# A nanobody against a bacterial Sel1 repeat protein

The starting design is a nanobody (VHH) that sits against a largely helical face of its target, a bacterial Sel1 repeat family protein.

Target sequence: MNLQEFKNRLAANNPPQDIPLPLQALWYEAKGDWDQAHHLAQSAGDAAGAWVHAYLHRKEGDLSNAAYWYSRAGKTVSQLPLKAEWEEITQALLQQQS

Starting nanobody: EVQLLESGGGEVQPGGSLRLSCAASGFTLSTYSMSWYRQAPGKQREWVSIILSSGSTYYAESVKGRFTISRDNAKNTLYLQMSSLRAEDTAVYYCARREFTYTSSGGIIEKRYWGQGTLVTVKP

Co-folded model of the target and the binder:
């Protein structure tokens, strides 16, 4: 699945089947469901989940918690606008799928 | 083999304009998110603008309305059109591409490709 296909799926009522939890979290966040996105990102247990988790805390303004999760993802705190970072994470995670 | 080469920097008076170029080789520029950063003397490198692979553009608050990021896919070149330049815009400007890969252990490696930079000096 490429980025455009993922964005097209935002019109649906449910996220794409058989994608990793961090990508499902990004889908829910784009639909406005921060709580479900946070739950899925936290449940993923990997660096991708940590990156999405950090993004979610930055969006809500919890910058200290965001910094913690950026560190767990091996990254520095993003300087990008939130919408730009959402697309960057989504594209990076989609590029990692076979 | 990824290479980025910035050009177009120089001296300009306040209120002036410059166009920076970043020639990319070793990859197709339009398939990646491309950014401009700048570093003033004694400061950390800071983000200026990004053009996403989708074509969406975003700007740091300090440059909104004055700078325009664009690309020419046929020339594989990124641009930054700067206008209404101010003394605080004086910096070395870098173009950048970021790449992410998964490790076999489930981690993420972020790799950044930078150019050499091009100096912009806005005279007082």
């Amino acid at each position: 699945m490429n980025l455009q296909e993922f964005k097209n799926r935002l019109a649906a009522n449910n996220p794409p089947q058989d994608i990793p939890l961090p990508l499902q979290a990004l889908w829910y966040e784009a639909k406005g469901d921060w709580d479900q996105a946070h739950h899925l990102a936290q449940s993923a247990g990997d660096a991708a989940g940590a990156w999405v988790h950090a993004y979610l805390h930055r969006k809500e303004g919890d910058l200290s918690n965001a910094a913690y999760w950026y560190s767990r993802a091996g990254k520095t705190v993003s300087q990008l606008p939130l919408k730009a970072e959402w697309e960057e994470i989504t594209q990076a995670l989609l590029q990692q799928q076979s | 083999e990824v290479q980025l080469l910035e050009s177009g920097g120089g001296e300009v008076q306040p209120g002036g304009s410059l166009r920076l170029s970043c020639a990319a080789s070793g990859f197709t520029l339009s398939t990646y998110s491309m950014s401009w950063y700048r570093q003033a003397p004694g400061k950390q490198r800071e983000w200026v603008s990004i053009i996403l692979s989708s074509g969406s553009t975003y700007y740091a608050e300090s440059v909104k309305g004055r700078f325009t990021i664009s690309r020419d896919n046929a020339k594989n070149t990124l641009y930054l059109q700067m206008s209404s330049l101010r003394a605080e815009d004086t910096a070395v400007y870098y173009c950048a591409r970021r790449e992410f890969t998964y490790t076999s252990s489930g981690g993420i490696i972020e790799k950044r490709y930078w150019g050499q930079g091009t100096l912009v000096t806005v005279k007082p």

Residues are numbered sequentially along each chain, not by an antibody scheme. All structures and changes in binding described here are computed, not measured.

The binder's framework residue W47 lies on a target loop at Q79, L80 and P81. In the binder's CDR2 loop, I50 rests on target L80, L52 and S54 meet target E87, and Y58 covers target P81, K83 and A84. In CDR3, F100 lies against target W51, E88 and A92, Y102 reaches target L93 and Q96, and I108 touches target A47 and A48. Binder R98 forms a salt bridge with target E88 while sitting near the like-charged target K75, which pairs with binder E110.

Each round is compared with the baseline, the best design so far.

## 1. F100→S

In this round, F100→S is predicted to make the binder far less sticky toward the target. Serine is too small and polar to reproduce the CDR3 ring's packing against target W51, E88 and A92, which probably explains the loss, although the variant cannot be placed reliably. The starting design remains the baseline.

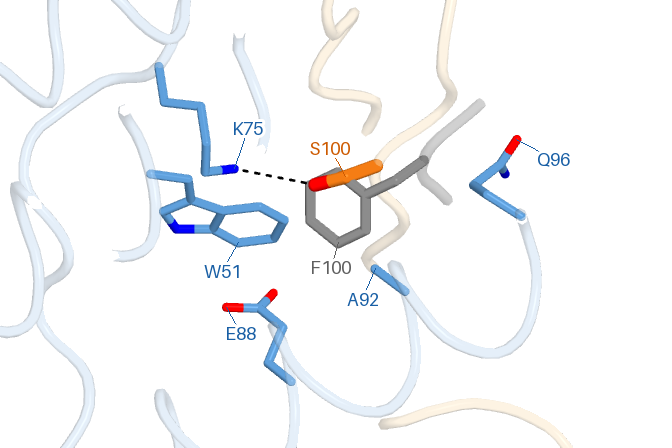
F100→S is shown near target W51, E88 and A92, with the old side chain gray, the new one orange and target residues blue. Here and below, any dashes link polar atoms that lie close in one sampled model; some don't hold up in repeat predictions, and the text doesn't count them.

## 2. I50→L + L52→F

Next to the baseline, the I50→L + L52→F variant is predicted to bind far better. In CDR2, L52 rests only on target E87, whereas F52 spreads across target L3, A84, E87 and E88. Binder L50 only grazes target L80, where I50 makes fuller contact. Nearby, binder S56 gains hydrogen bonds to target K7 and E87.

The broad ring plausibly helps by covering nonpolar surface, including the glutamates' carbon stems, but the pair must share the credit. Both replacements enter the baseline.

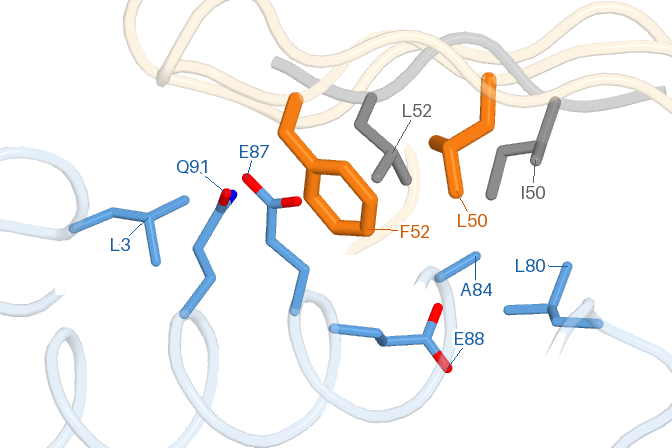
I50→L and L52→F are shown with target L3, L80, A84, E87 and E88.

## 3. F52→N + S54→F

With F52→N + S54→F in place, the binder is expected to fall far short of the baseline. This removes the ring lying over target A84, E87 and E88, along with the serine hydroxyl that bonds to target E87. No dependable pose emerges, so lost packing and crowding by the new ring are both only possibilities. Neither replacement is kept.

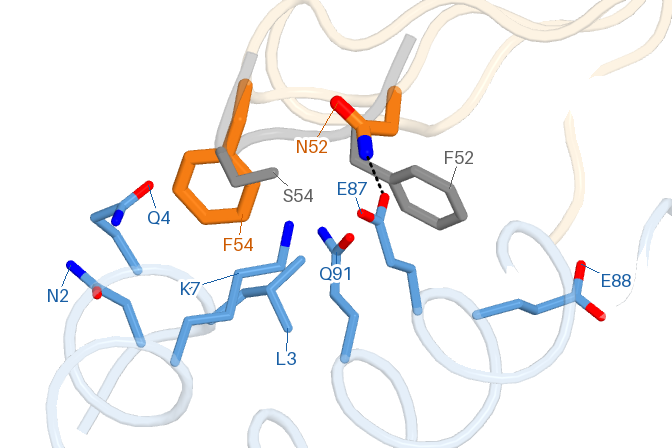
F52→N and S54→F are shown with target L3, K7, E87 and E88.

## 4. F100→L + G107→N

F100→L + G107→N leaves the binder much less sticky in the prediction, and the pair is dropped. Leucine offers target W51, E88 and A92 less surface than the ring does. Binder G107 only brushes target A47, but glycine permits backbone shapes that CDR3 may need. The variant's position is uncertain, and either change could be responsible.

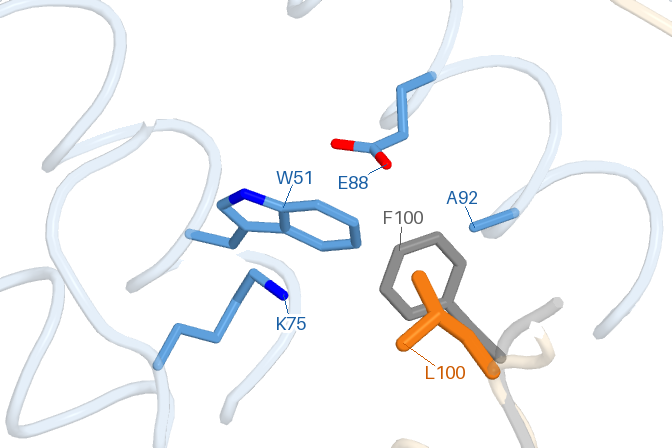
F100→L is shown with target W51, K75, E88 and A92.

## 5. Y58→I + R98→D

Compared with the baseline, the Y58→I + R98→D variant has far worse predicted binding. Binder Y58 covers target K83 and A84 and hydrogen-bonds to target E87, a bond that isoleucine's side chain cannot make. Aspartate reverses the charge that pairs with target E88, so repulsion is plausible, though there is no reliable pose to check. The baseline stands.

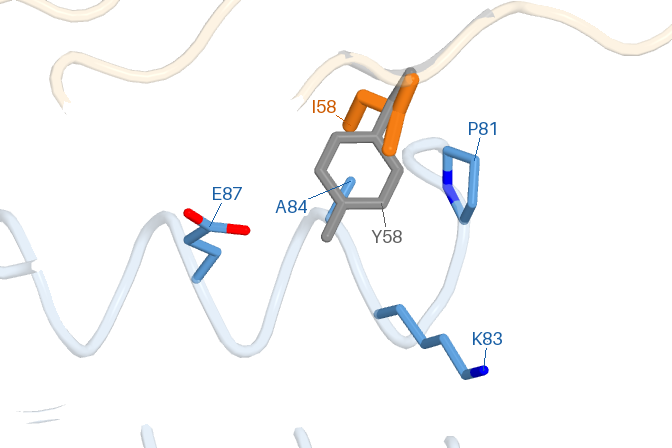
Y58→I is shown near target P81, K83, A84 and E87, with the variant laid onto the earlier design's pose.

## 6. F100→E

With F100→E, the binder is predicted to underperform the baseline by a wide margin. Glutamate still touches target W51 and even forms a salt bridge with target K75, but it loses the packing on target E88 and A92 and brings a negative charge close to that same E88. The new ion pair apparently cannot repay those costs, and F100 stays.

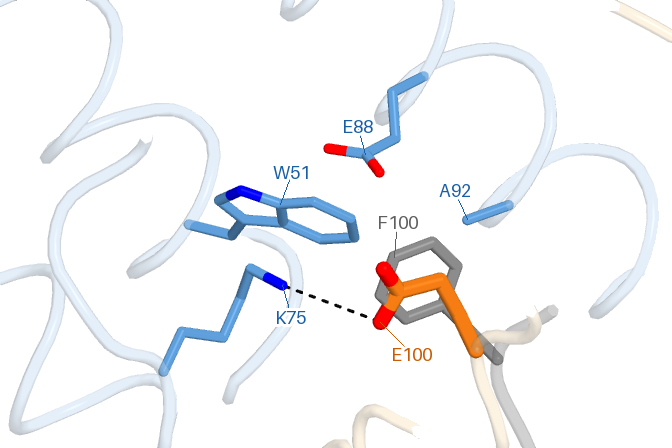
F100→E is shown with target W51, K75, E88 and A92.

## 7. R98→F

Here R98→F makes the modelled binder less sticky. The salt bridge from CDR3 to target E88 gives way to a glancing contact, and binder S56 loses its bond to target K7. A positive charge seems to suit this acidic spot better than a neutral ring, so R98 is retained.

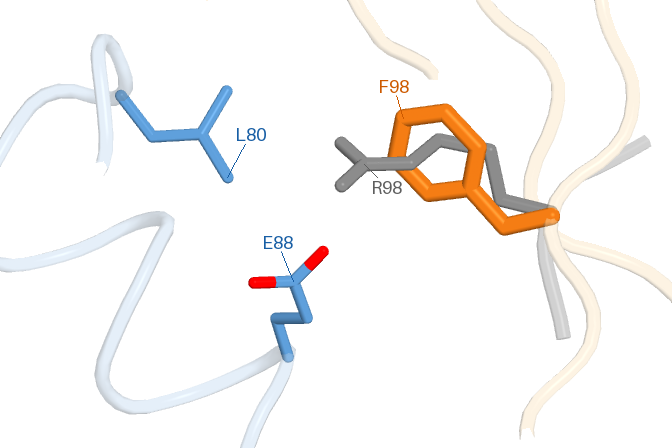
R98→F is shown with target L80 and E88.

## 8. R98→M + Y102→T

Against the baseline, the R98→M + Y102→T variant is computed to bind far worse. Methionine cannot form the salt bridge and hardly reaches target E88. Threonine keeps tyrosine's contact with target Q96 but loses target L93. Both CDR3 losses may contribute, and neither replacement goes forward.

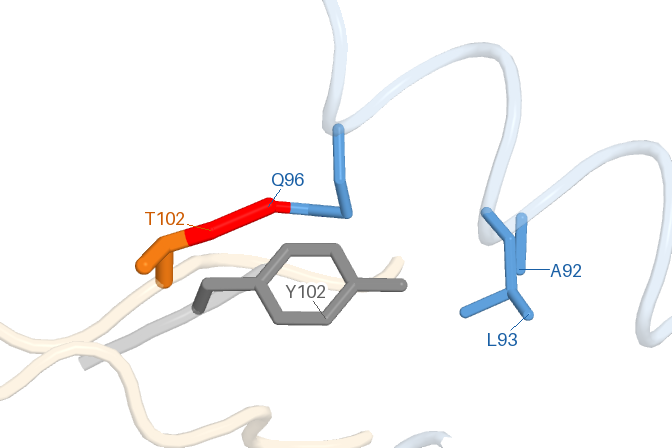
Y102→T is shown with target A92, L93 and Q96.

## 9. Y102→F

With Y102→F in place, the binder is predicted to outbind the baseline. The ring keeps its contacts with target L93 and Q96 and adds target A48, W51 and A92, while binder I108 trades target A48 for K75. Without its hydroxyl, the ring probably settles more easily into this largely nonpolar patch. F102 joins the baseline.

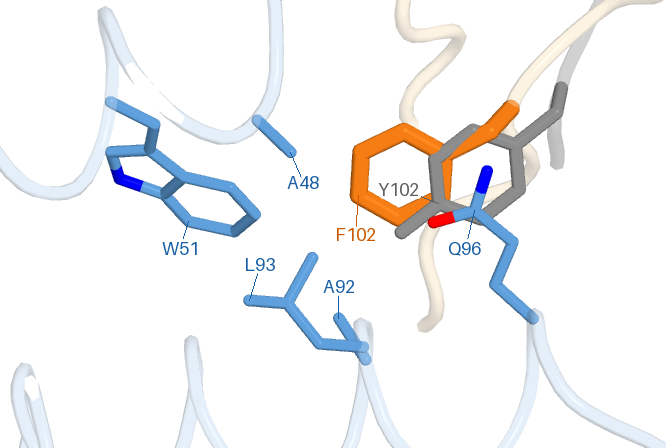
Y102→F is shown with target A48, W51, A92, L93 and Q96.

## 10. S53→D

S53→D lowers the binder's predicted stickiness and is set aside. Either residue at this CDR2 position hydrogen-bonds to target Q91, so the direct contact does not explain the result. Added negative charge near an acidic helix may matter, as may the lost contact between binder F102 and target W51.

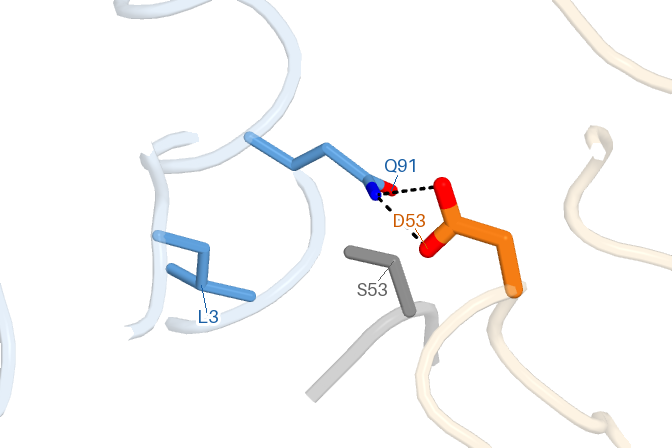
S53→D is shown with target L3 and Q91.

## 11. R112→I

The R112→I variant is predicted to bind about as well as the baseline. Neither side chain at this CDR3 position makes lasting contact with the target, which likely explains why such different chemistry matters so little. The baseline keeps R112.

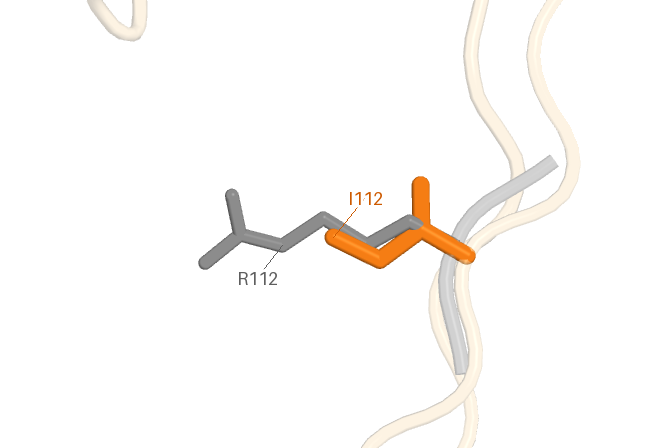
R112→I is shown with no target residue close enough to draw.

## 12. Y59→E

Carrying Y59→E, the binder is expected to roughly match the baseline. Both residues merely skim target P81, suggesting that this CDR2 position is peripheral. A new backbone hydrogen bond between binder S53 and target Q91 brings no evident benefit, and Y59 stays.

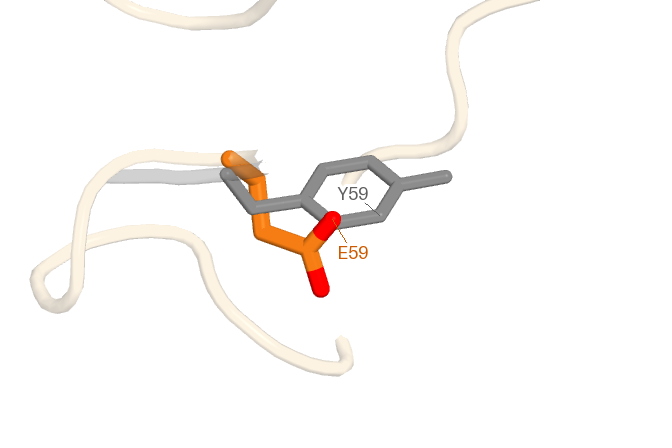
Y59→E is shown with no target residue near enough to include.

## 13. L50→R

In the prediction, L50→R leaves the binder about as sticky as before. Leucine rests on target L80 in the current baseline; arginine preserves that contact, presumably through its long stem, and adds a salt bridge to target E88. The cost of stripping water from the charge may cancel the gain. L50 is retained.

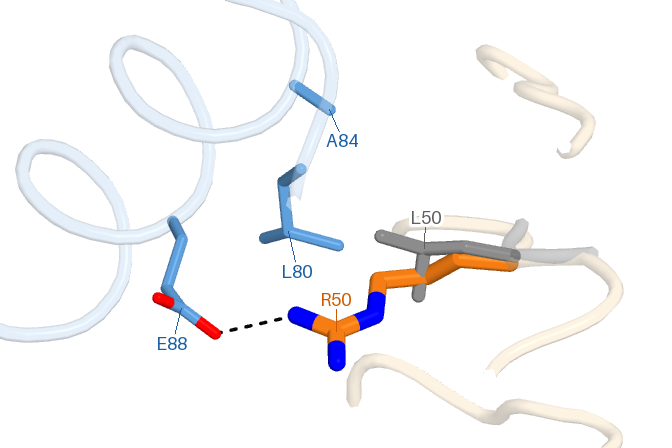
L50→R is shown with target L80, A84 and E88.

## 14. F100→L + G106→L

Next to the baseline, the F100→L + G106→L variant shows far worse computed binding. Binder L100 holds on to target W51 but loses target E88 and A92. Binder G106 lightly touches target A47, whereas L106 finds no steady partner. Reduced packing and a less flexible CDR3 could both contribute, and the pair is dropped.

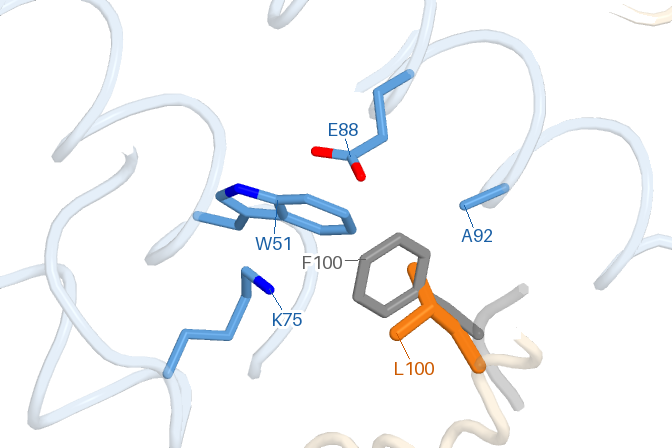
F100→L is shown beside target W51, K75, E88 and A92.

## 15. S33→N + T101→I

With S33→N + T101→I in place, the binder is predicted to outperform the baseline. In CDR1, serine scarcely reaches target Q91, while the longer asparagine hydrogen-bonds to it. CDR3 position 101 has no stable target contact before or after. Framework residues R45 and W47 gain backbone hydrogen bonds to target Q79, although binder S54 lets go of target L3 and E87, and binder S56 of target K7.

The new bond to target Q91 is a tempting explanation, but isoleucine could also act by shaping CDR3. Both replacements are carried forward.

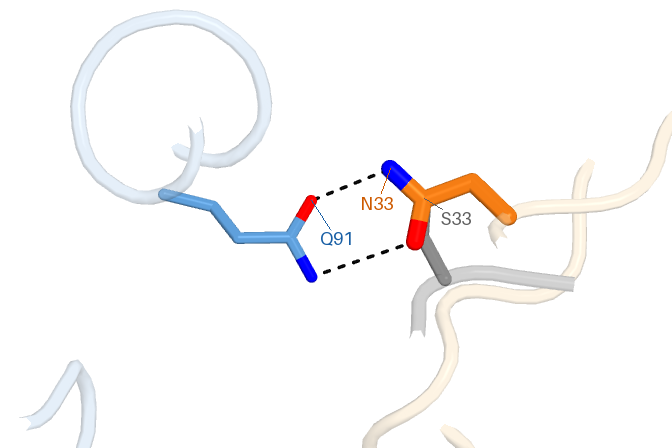
S33→N is shown with target Q91.

## 16. F52→I

F52→I is predicted to render the binder less sticky. Isoleucine touches target E87 but gives up the ring's contacts with target A84 and E88, resembling the starting leucine. This single change supports the idea that the site rewards a broad side chain as well as a nonpolar one. F52 stays.

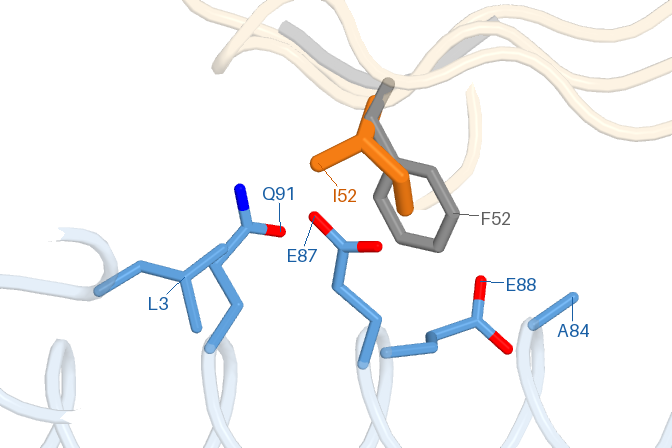
F52→I is shown with target A84, E87 and E88.

## 17. F100→L

Relative to the baseline, the F100→L variant is modelled as binding worse. Leucine keeps target W51 but loses target E88, so even this conservative replacement has a cost by itself. The larger drops in rounds 4 and 14 may involve the glycine replacements, though the baselines also differ. F100 is retained.

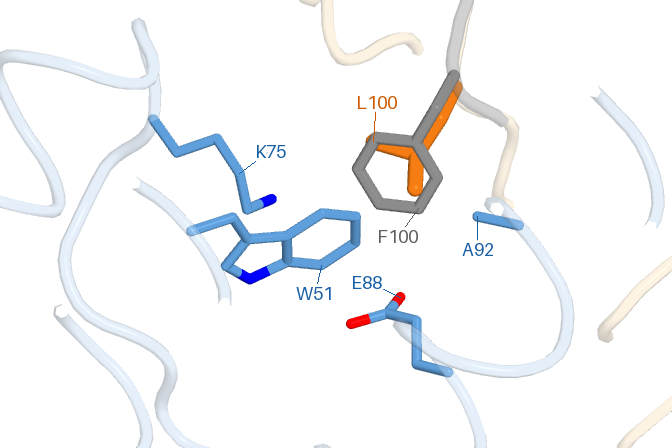
F100→L is shown among target W51, K75, E88 and A92.

## 18. S56→G + F102→K

With S56→G + F102→K, the binder is expected to underperform the baseline. Glycine loses serine's hydrogen bond to target E87. Lysine exchanges the ring's packing on target A92, L93 and Q96 for a backbone hydrogen bond to that glutamine. CDR3 also loses its contacts with target A47 and its salt bridge to target K75, suggesting a wider disturbance. Neither replacement can be blamed alone, and neither is kept.

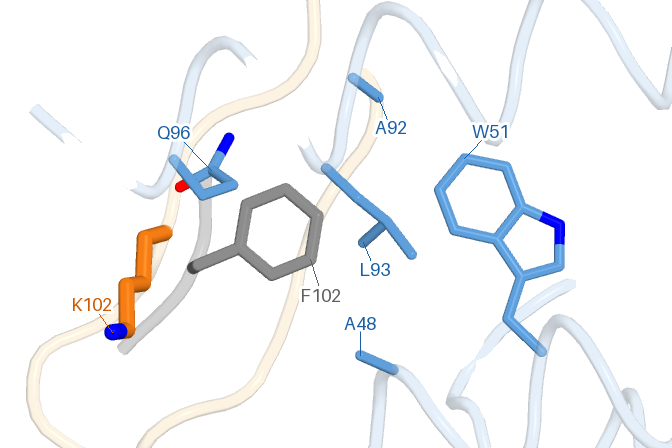
F102→K is shown with target A92, L93 and Q96.

## 19. N33→S + F100→I

Together, N33→S + F100→I reduce the binder's predicted stickiness. Serine forfeits asparagine's hydrogen bond to target Q91, and isoleucine lies against target W51 and A92 but misses target E88. Binder F102 gains contact with target A48 and W51, apparently without making up the difference. The baseline is unchanged.

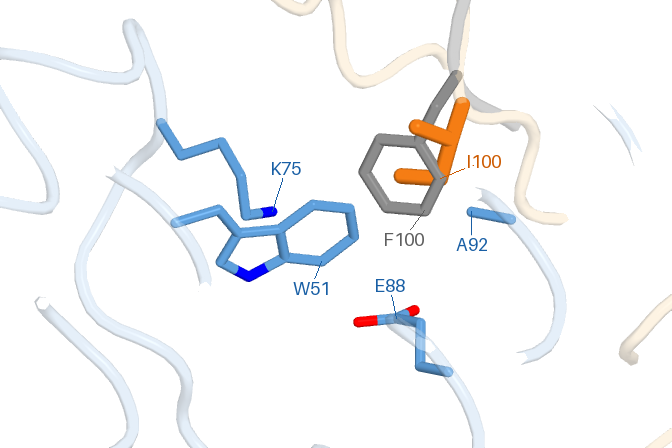
F100→I is shown with target W51, K75, E88 and A92.

## The final design

The best design overall comes from round 15 and carries S33→N + I50→L + L52→F + T101→I + Y102→F. It is predicted to bind far better than the start, with a confidently modelled interface.

Final nanobody: EVQLLESGGGEVQPGGSLRLSCAASGFTLSTYNMSWYRQAPGKQREWVSLIFSSGSTYYAESVKGRFTISRDNAKNTLYLQMSSLRAEDTAVYYCARREFIFTSSGGIIEKRYWGQGTLVTVKP

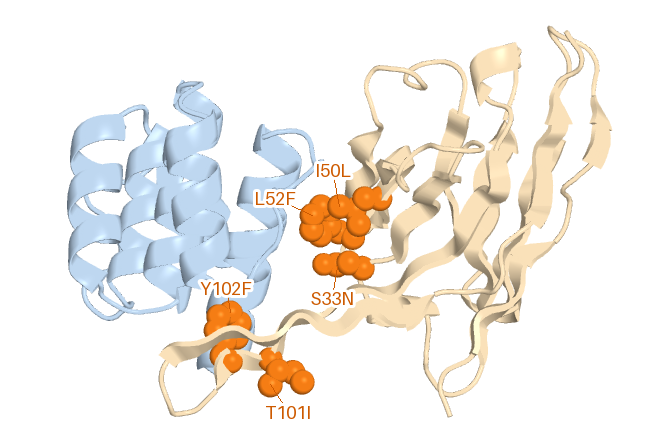
The whole final complex is shown with the target pale blue, the binder pale orange and side chains that differ from the start as orange spheres.

## What this target wants from a binder

The predictions favor phenylalanine at binder positions 52, 100 and 102. F52 covers target A84, E87 and E88, F100 spans target W51 and E88, and F102 lies on target A92, L93 and Q96. Single replacements support each choice: phenylalanine ranks above isoleucine at 52, above serine, glutamate and leucine at 100, and above tyrosine at 102.

Around these rings, the predictions favor a positive side chain at binder position 98, where arginine pairs with target E88. The best design also offers N33 and S53 as hydrogen-bond partners for target Q91, S56 and Y58 for target E87, and the acidic E110 for target K75. Binder W47 and L50 cover the target loop around L80. Most of these supporting contacts are not tested individually.

The changes to avoid are shrinking or charging the key rings, removing the charge at binder position 98, and placing an acid at 53. Binder glycines 106 and 107 are prudently kept, although the evidence comes only from paired replacements. Binder positions 50, 59 and 112 tolerate the single replacements tried, and an extra salt bridge is no guarantee of better predicted binding.